Student: A lysine stands out on one helix of the target, a DUF4440 domain-containing protein from Micromonosporaceae, with binder side chains gathered around it.

The target is: MPSSAPAAPATSSAPTPPTPSSGAQAATALDAYRGMWRAYVGASRIPDPQHADLARYTQGDALKVFVDGLTSMQRDGLVGQGDVTLHPKVTTVRPNASPPTVDIKDCVDTSKTRLVKKDGSPYKDTPGGRQSAKASVSRLDDGTWKVTSFALQSAGTC

The starting 83-residue minibinder is: VEVLKKSKYEGIEILEIKVKGKEGLISYDPDSILFRLLNSDEKKSIMLDLKGRKFIYMDKKNSKEFIELAEEAKKFIIEYRKQ

Backbone model:
Amino acid sequence: MPSSAPAAPATSSAPTPPTPSSGAQAATALDAYRGMWRAYVGASRIPDPQHADLARYTQGDALKVFVDGLTSMQRDGLVGQGDVTLHPKVTTVRPNASPPTVDIKDCVDTSKTRLVKKDGSPYKDTPGGRQSAKASVSRLDDGTWKVTSFALQSAGTC
Amino acid sequence: VEVLKKSKYEGIEILEIKVKGKEGLISYDPDSILFRLLNSDEKKSIMLDLKGRKFIYMDKKNSKEFIELAEEAKKFIIEYRKQ
């Protein structure tokens, strides 16, 4: 019996309910979340509160948080040095929410980062460490996924 | 409240202000304001809901003075954006 005829390798046709996209949504959300951190770390070195990649990966309240922080650094004559290490976990995938949303929890290690004065004068920075973070990543009307909310807690919270 | 500087980025209005003699930073859009003081021991921001009129605090250990200045900034933005 040729398996090709009855199984009609019509490939595909039926197995596409929207539900199987939960793994893809989780992966896409993690990419946006990691992109957000790359954008922030890169912007902090100048600092550039209008860095184009900020709005590529964030919107709404999350974008305001990062713009606010970078603008404050710029006003205070500070730049960022070092890199973060991320440990994100998807905690919830809500494909039927309006908009579709993925929630992320992270323990961000900032112990190898610091703020310094751009002019080289002394600055007493608060030490970094392991910081609990929460984010929500939503699909926007144009189909792109961006971090829409973000909160970071003090060092020692994870 | 006095506006010292103004800029925009991606639909976010950014104001450097003076409020009761202190310099502050407001970042706002139609939904919320994010407020912080500059040159202050309060090295944090507070988010205030403009649409639902609820406050969204980033940190629960805010001084009374910081909260009062944030309320003044919110009142200012409500009127300022009507222009």

How do they meet?

Tutor: That lysine, K64, lies against the binder's I12 and L34, forms a salt bridge with its D29 and hydrogen-bonds to its S32. Nearby, target D68 pairs with binder R36, and target R75 with binder E16. Every structure and outcome here comes from computation, with none measured in a laboratory.

Student: Would the first trial, Y9W, Y28W and L34R in the binder, count as predicted affinity maturation?

Tutor: No, predicted affinity erodes sharply, and no reliable placement emerges. Y9 normally rests against target Q50 and V67 and hydrogen-bonds to the H51 backbone, while Y28 only grazes K64. Arginine at 34 would put positive charge beside that lysine, but the swaps share the blame.

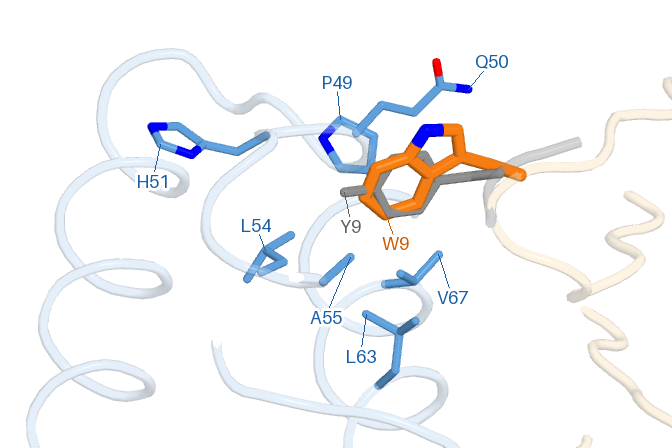
Y9W near target Q50, H51 and V67, with the old side chain gray, the new one orange and target residues blue. The close-ups each come from a single predicted structure, whose polar contacts are dashed; the text goes by what most predictions agree on, which may be fewer bonds.

Student: Does I12V improve complementarity?

Tutor: No, predicted binding worsens. Valine on the second strand still reaches target L63 and K64, but binder D29 no longer nestles against K64, and S45 loses its hydrogen bond to D68. The shorter side chain may seat the sheet less snugly.

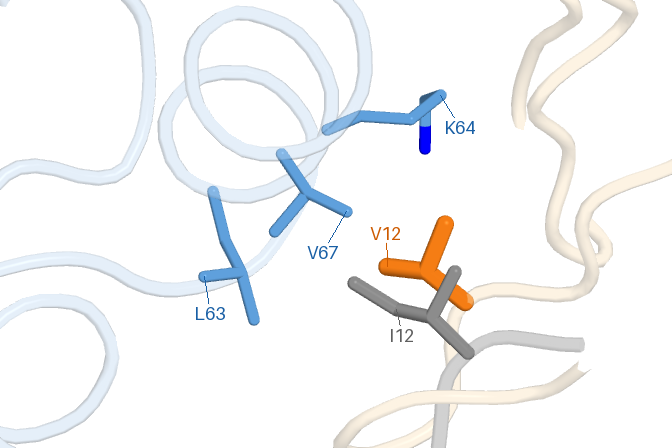
I12V beside target L63, K64 and V67.

Student: Is E10F predicted to make the binder stick better?

Tutor: No, it makes predicted binding much worse. The loop glutamate lies against target A55, whereas phenylalanine meets Y40, S44, G80, T113 and L115 in a different binding arrangement. Those new contacts apparently cannot make up for the original fit.

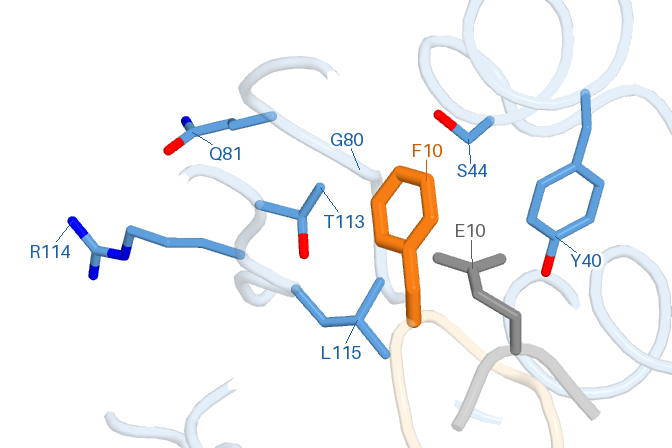
E10F with target Y40, S44, G80, T113 and L115.

Student: Relative to the parent, the best design so far, would L25Y raise or lower predicted binding?

Tutor: Lower it greatly, the predictions suggest. Leucine on the third strand sits against target T71, and with tyrosine the binder finds no dependable position. A long, rigid ring may be too bulky against the helix.

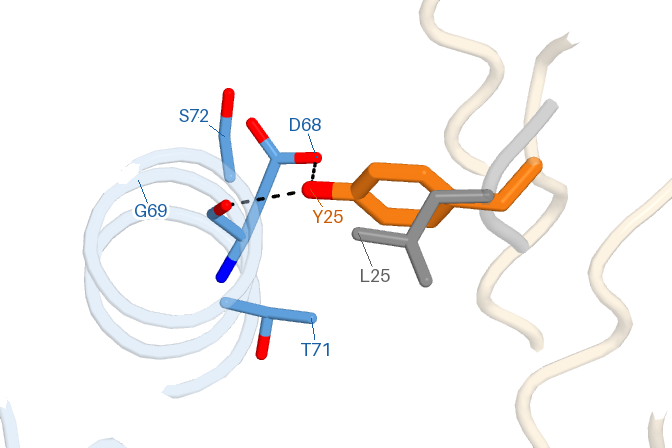
L25Y near target D68, T71 and S72.

Student: What happens to predicted affinity with V3I, E10S and I12L?

Tutor: It rises, and this becomes the parent. Position 3 makes no lasting contact either way, serine only brushes target A55 and L63, and leucine keeps isoleucine's contacts with L63 and K64. Binder Y9 now also leans on A55 and hydrogen-bonds to its backbone. A smaller neighbour may let the tyrosine settle, though no swap earns individual credit.

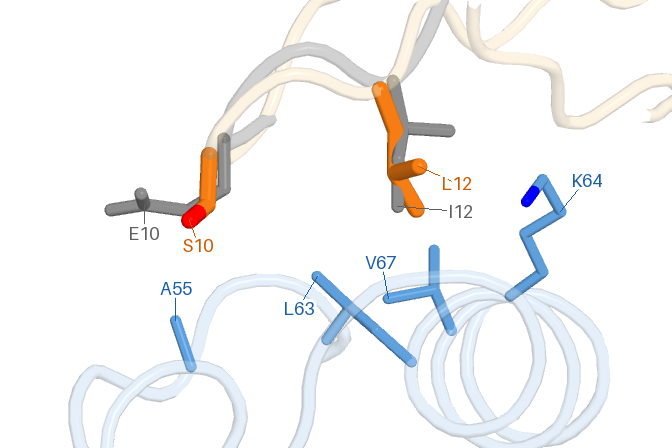
I12L and E10S with target A55, L63, K64 and V67.

Student: Would Y9E, L12R and N39M be expected to mature affinity?

Tutor: No, predicted affinity drops steeply, with no trustworthy complex. Y9 covers target L54, A55, L63 and V67, and L12 adjoins L63 and K64, so charges at either position probably suit this greasy patch poorly. Loop residue N39 only skims R75 and D76, but its swap cannot be judged separately.

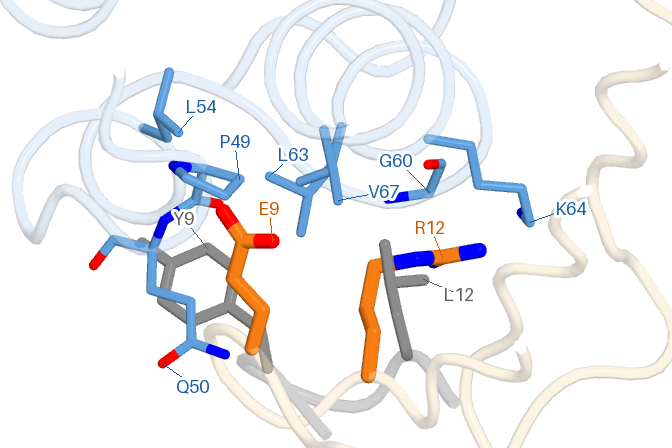
Y9E and L12R overlaid near target L54, L63, K64 and V67.

Student: Is the interface more complementary with L34G?

Tutor: No, modelled binding weakens. Leucine on the fourth strand fills the space against target K64, V65 and D68, which glycine hardly reaches. D68 gains a hydrogen bond from binder S27 but loses the R36 salt bridge and the S45 hydrogen bond. Leucine's bulk seems to support that polar network.

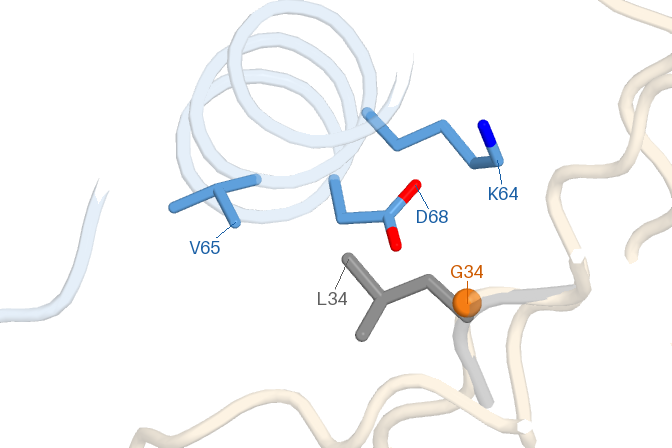
L34G facing target K64, V65 and D68.

Student: Are L25V, K43Y and Y57F expected to help it stick?

Tutor: No, predicted binding is far worse and the placement uncertain. L25 rests on target D68 and T71, while loop residues K43 and Y57 make no consistent contact. Valine may be too short, although the loop swaps could also disturb the binder's fold.

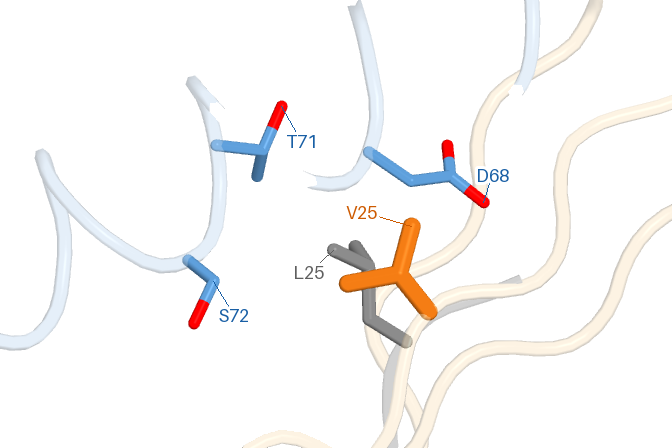
L25V near target D68, T71 and S72.

Student: Should Y9I raise or lower predicted binding?

Tutor: Lower it, most likely. Isoleucine touches target P49, Q50 and V67 but gives up L54, A55 and L63, along with the hydrogen bonds to the H51 and A55 backbones. The binder shifts and L12 leaves L63, despite fresh contacts elsewhere. Hydrophobicity alone seems a poor substitute for tyrosine's reach and hydroxyl.

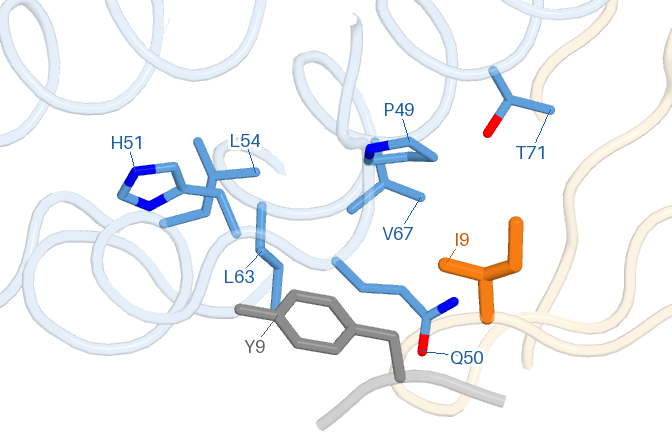
Y9I among target P49, Q50, H51, L54, L63 and V67.

Student: Describe the change in predicted affinity from S7Y, Y9V and E16Y.

Tutor: It falls a long way, leaving no convincing complex. Valine cannot make Y9's side-chain hydrogen bonds, and tyrosine cannot replace E16's salt bridge to target R75. A large ring also arrives where S7 just grazes Q50. Any of these could contribute.

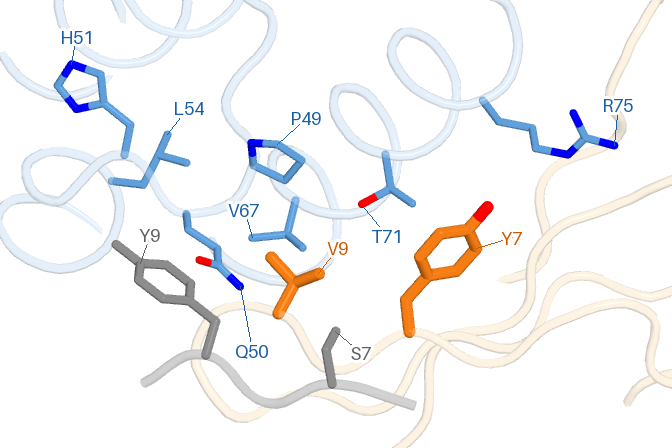
Y9V and S7Y near target P49, Q50, H51 and V67.

Student: Are Y28F, L34I and R36I predicted to be affinity-maturing?

Tutor: No, computed affinity erodes badly, and the binder has no settled position. Y28 is marginal to target K64, but L34 lies against K64, V65 and D68, and R36 against D68 and S72. Removing the R36 salt bridge to D68 is a plausible cause, as is changing the branching at 34.

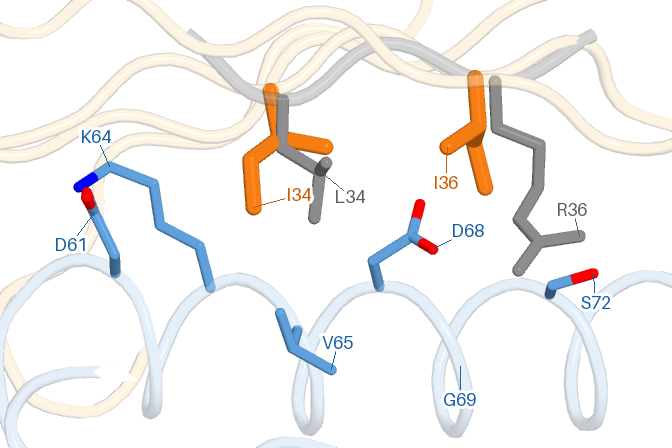
L34I and R36I overlaid near target K64, V65, D68 and S72.

Student: Does L38F improve the fit?

Tutor: Yes, predicted binding improves, giving a new parent. Both side chains lie against target R75 from the fourth strand, so the contacts alone don't explain the gain. A flat aromatic face may suit arginine's planar, positively charged group better.

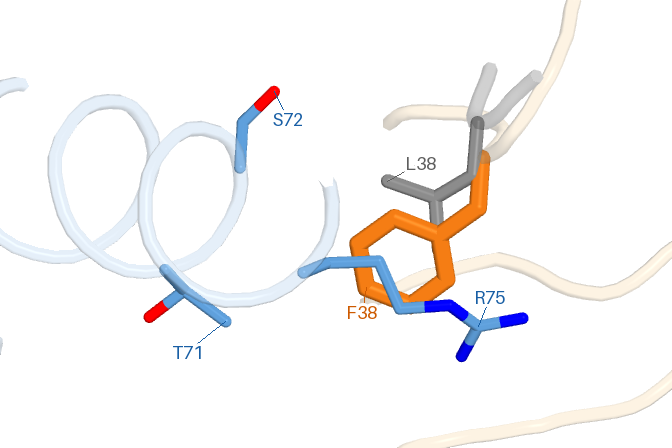
L38F beside target T71, S72 and R75.

Student: Would S27D, R36K and F38Y be predicted to make it hold on better?

Tutor: No, they make expected binding much worse, without a credible placement. S27 lightly touches target K64 and V67, and aspartate there would be near the acidic D68. Lysine keeps R36's charge but lacks its broad hydrogen-bonding group, and tyrosine adds a hydroxyl by R75. Their effects cannot be untangled.

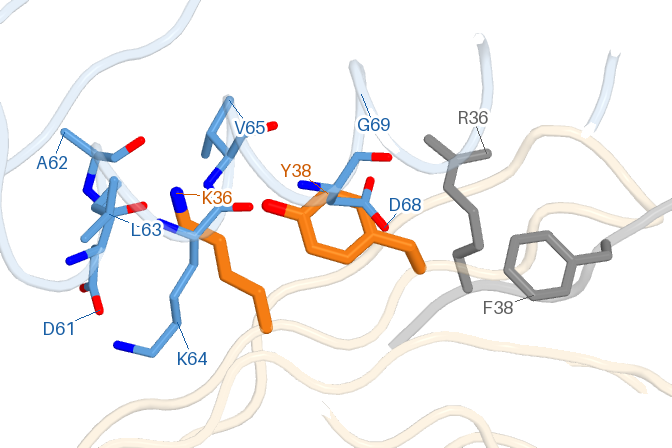
F38Y and R36K overlaid, with target D61, K64, V65 and D68.

Student: Which way would S32D move modelled binding?

Tutor: Far down, most likely, with no reliable complex. Serine on the fourth strand hydrogen-bonds to both target D61 and K64. Aspartate might attract the lysine, but it probably repels D61 and cannot donate a hydrogen bond to it.

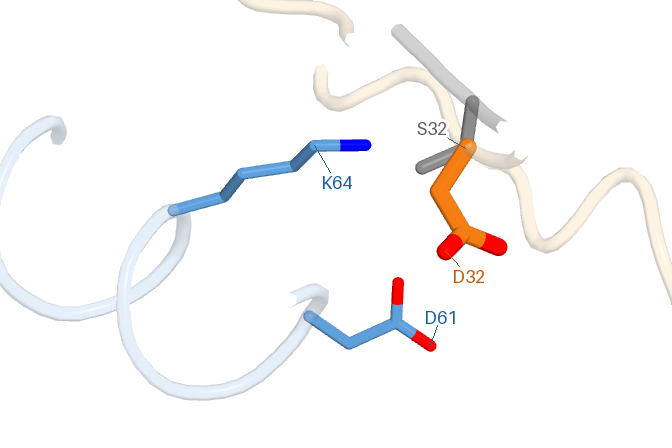
S32D beside target D61 and K64.

Student: How does predicted affinity respond to G24A, Y28F and K60G?

Tutor: It holds about steady, so the parent stays. Positions 24 and 60 have no lasting target contact before or after, and either ring at 28 merely brushes K64. The hydroxyl looks dispensable, which makes Y28F a less likely culprit in the earlier trial with L34I and R36I.

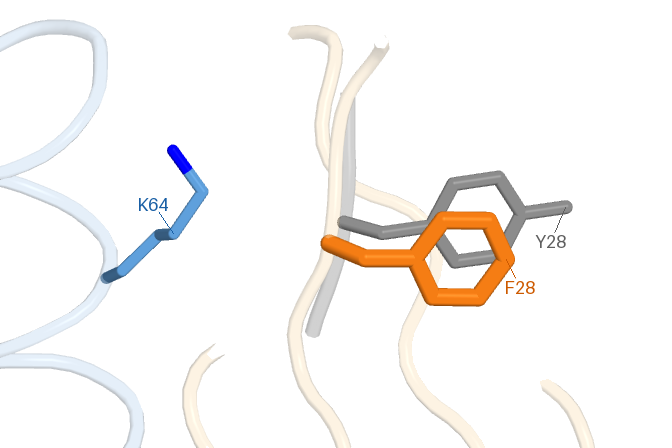
Y28F near target K64.

Student: Would G24A, S27I and N62P count as maturation?

Tutor: Yes, predicted affinity matures, and all are carried forward. Where serine only skims target K64 and V67, isoleucine on the third strand fits against K64, V67 and D68. Positions 24 and 62 still make no regular contact. Fuller hydrophobic packing is the natural inference, though S27I is not tested alone and proline could stiffen its loop.

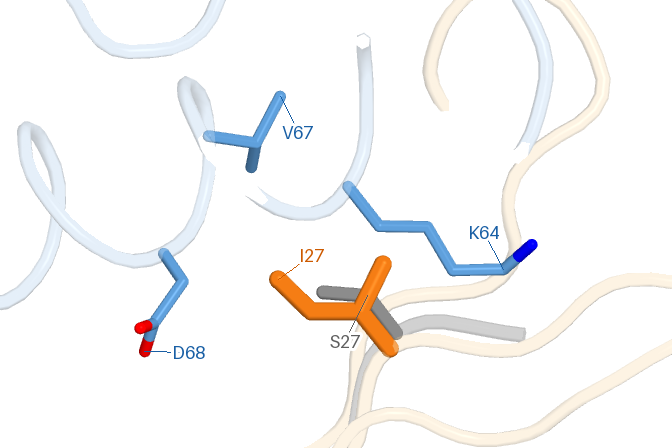
S27I facing target K64, V67 and D68.

Student: Does K60G alone improve complementarity?

Tutor: No, predicted binding is essentially unchanged, and the parent keeps its lysine. Neither residue in this loop engages the target consistently, so there is apparently little to gain or lose.

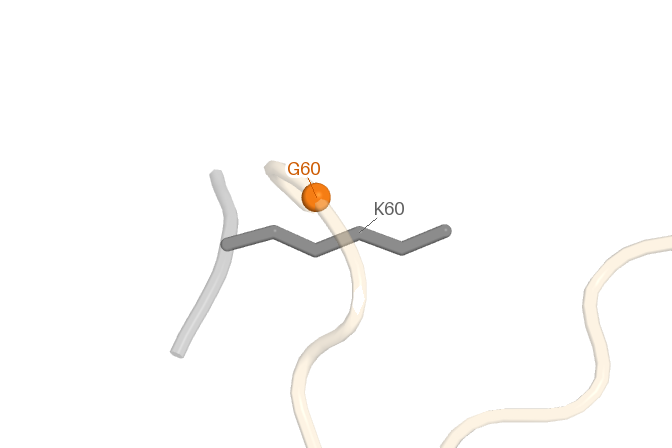
K60G, with no target residue close enough to draw.

Student: Is the binder expected to stick better with S7D, L12Q and D29T?

Tutor: No, predicted binding gets worse. Position 7 keeps a hydrogen bond to target Q50, and glutamine retains L12's contacts with L63 and K64 while bonding to the K64 backbone. Threonine escapes D29's like-charge encounter with D61, but trades the K64 salt bridge for a hydrogen bond. That trade, or polarity beside L63, may outweigh the gains.

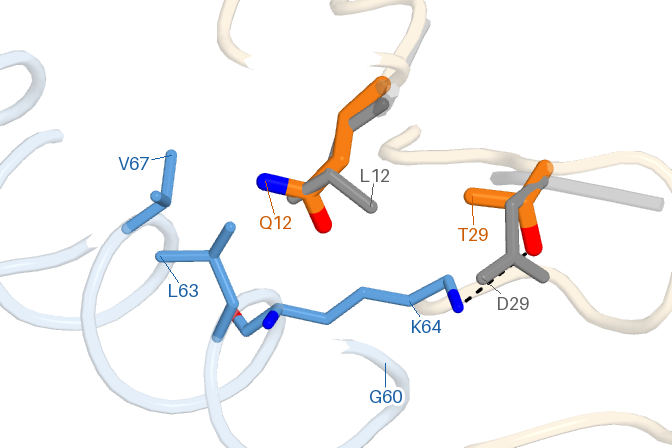
L12Q and D29T with target L63, K64 and V67.

Student: Which design comes out best overall?

Tutor: The one carrying V3I, E10S, I12L, G24A, S27I, L38F and N62P. Its modelled interface is confident, and it is predicted to bind far better than the starting design.

Its sequence is: VEILKKSKYSGLEILEIKVKGKEALIIYDPDSILFRLFNSDEKKSIMLDLKGRKFIYMDKKPSKEFIELAEEAKKFIIEYRKQ

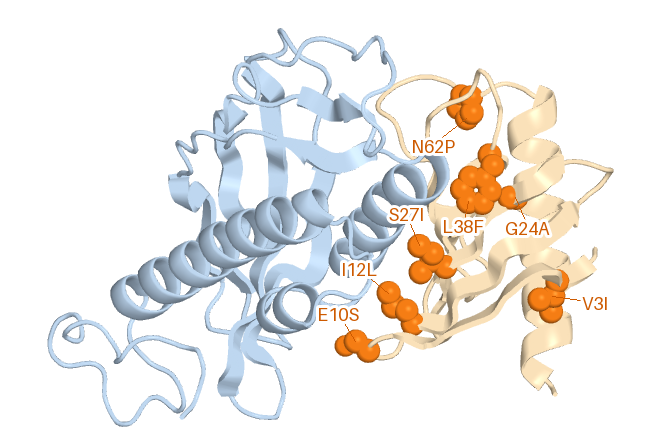
The final complex, with the target pale blue, the binder pale orange and side chains that differ from the start as orange spheres.

Student: So what does this target want from a binder?

Tutor: The predictions favor a sheet that covers the helix from L63 to R75 with well-sized hydrophobic side chains. That means leucines at binder positions 12, 25 and 34, probably isoleucine at 27, and phenylalanine at 38 against R75. Tyrosine at 9 both covers nonpolar surface and hydrogen-bonds to the target's H51 and A55 backbones.

Around these, they favor keeping the polar partners: a small, neutral serine at 32 for D61 and K64, D29 for K64, R36 for D68, and E16 for R75. Support for those charged positions is less direct, since they change only alongside other swaps.

They disfavor shrinking 12 or 34, an aliphatic residue at 9, a bulky ring at 10 or 25, and an acid at 32. Charges on the patch around the target's L63 and V67 also look best avoided.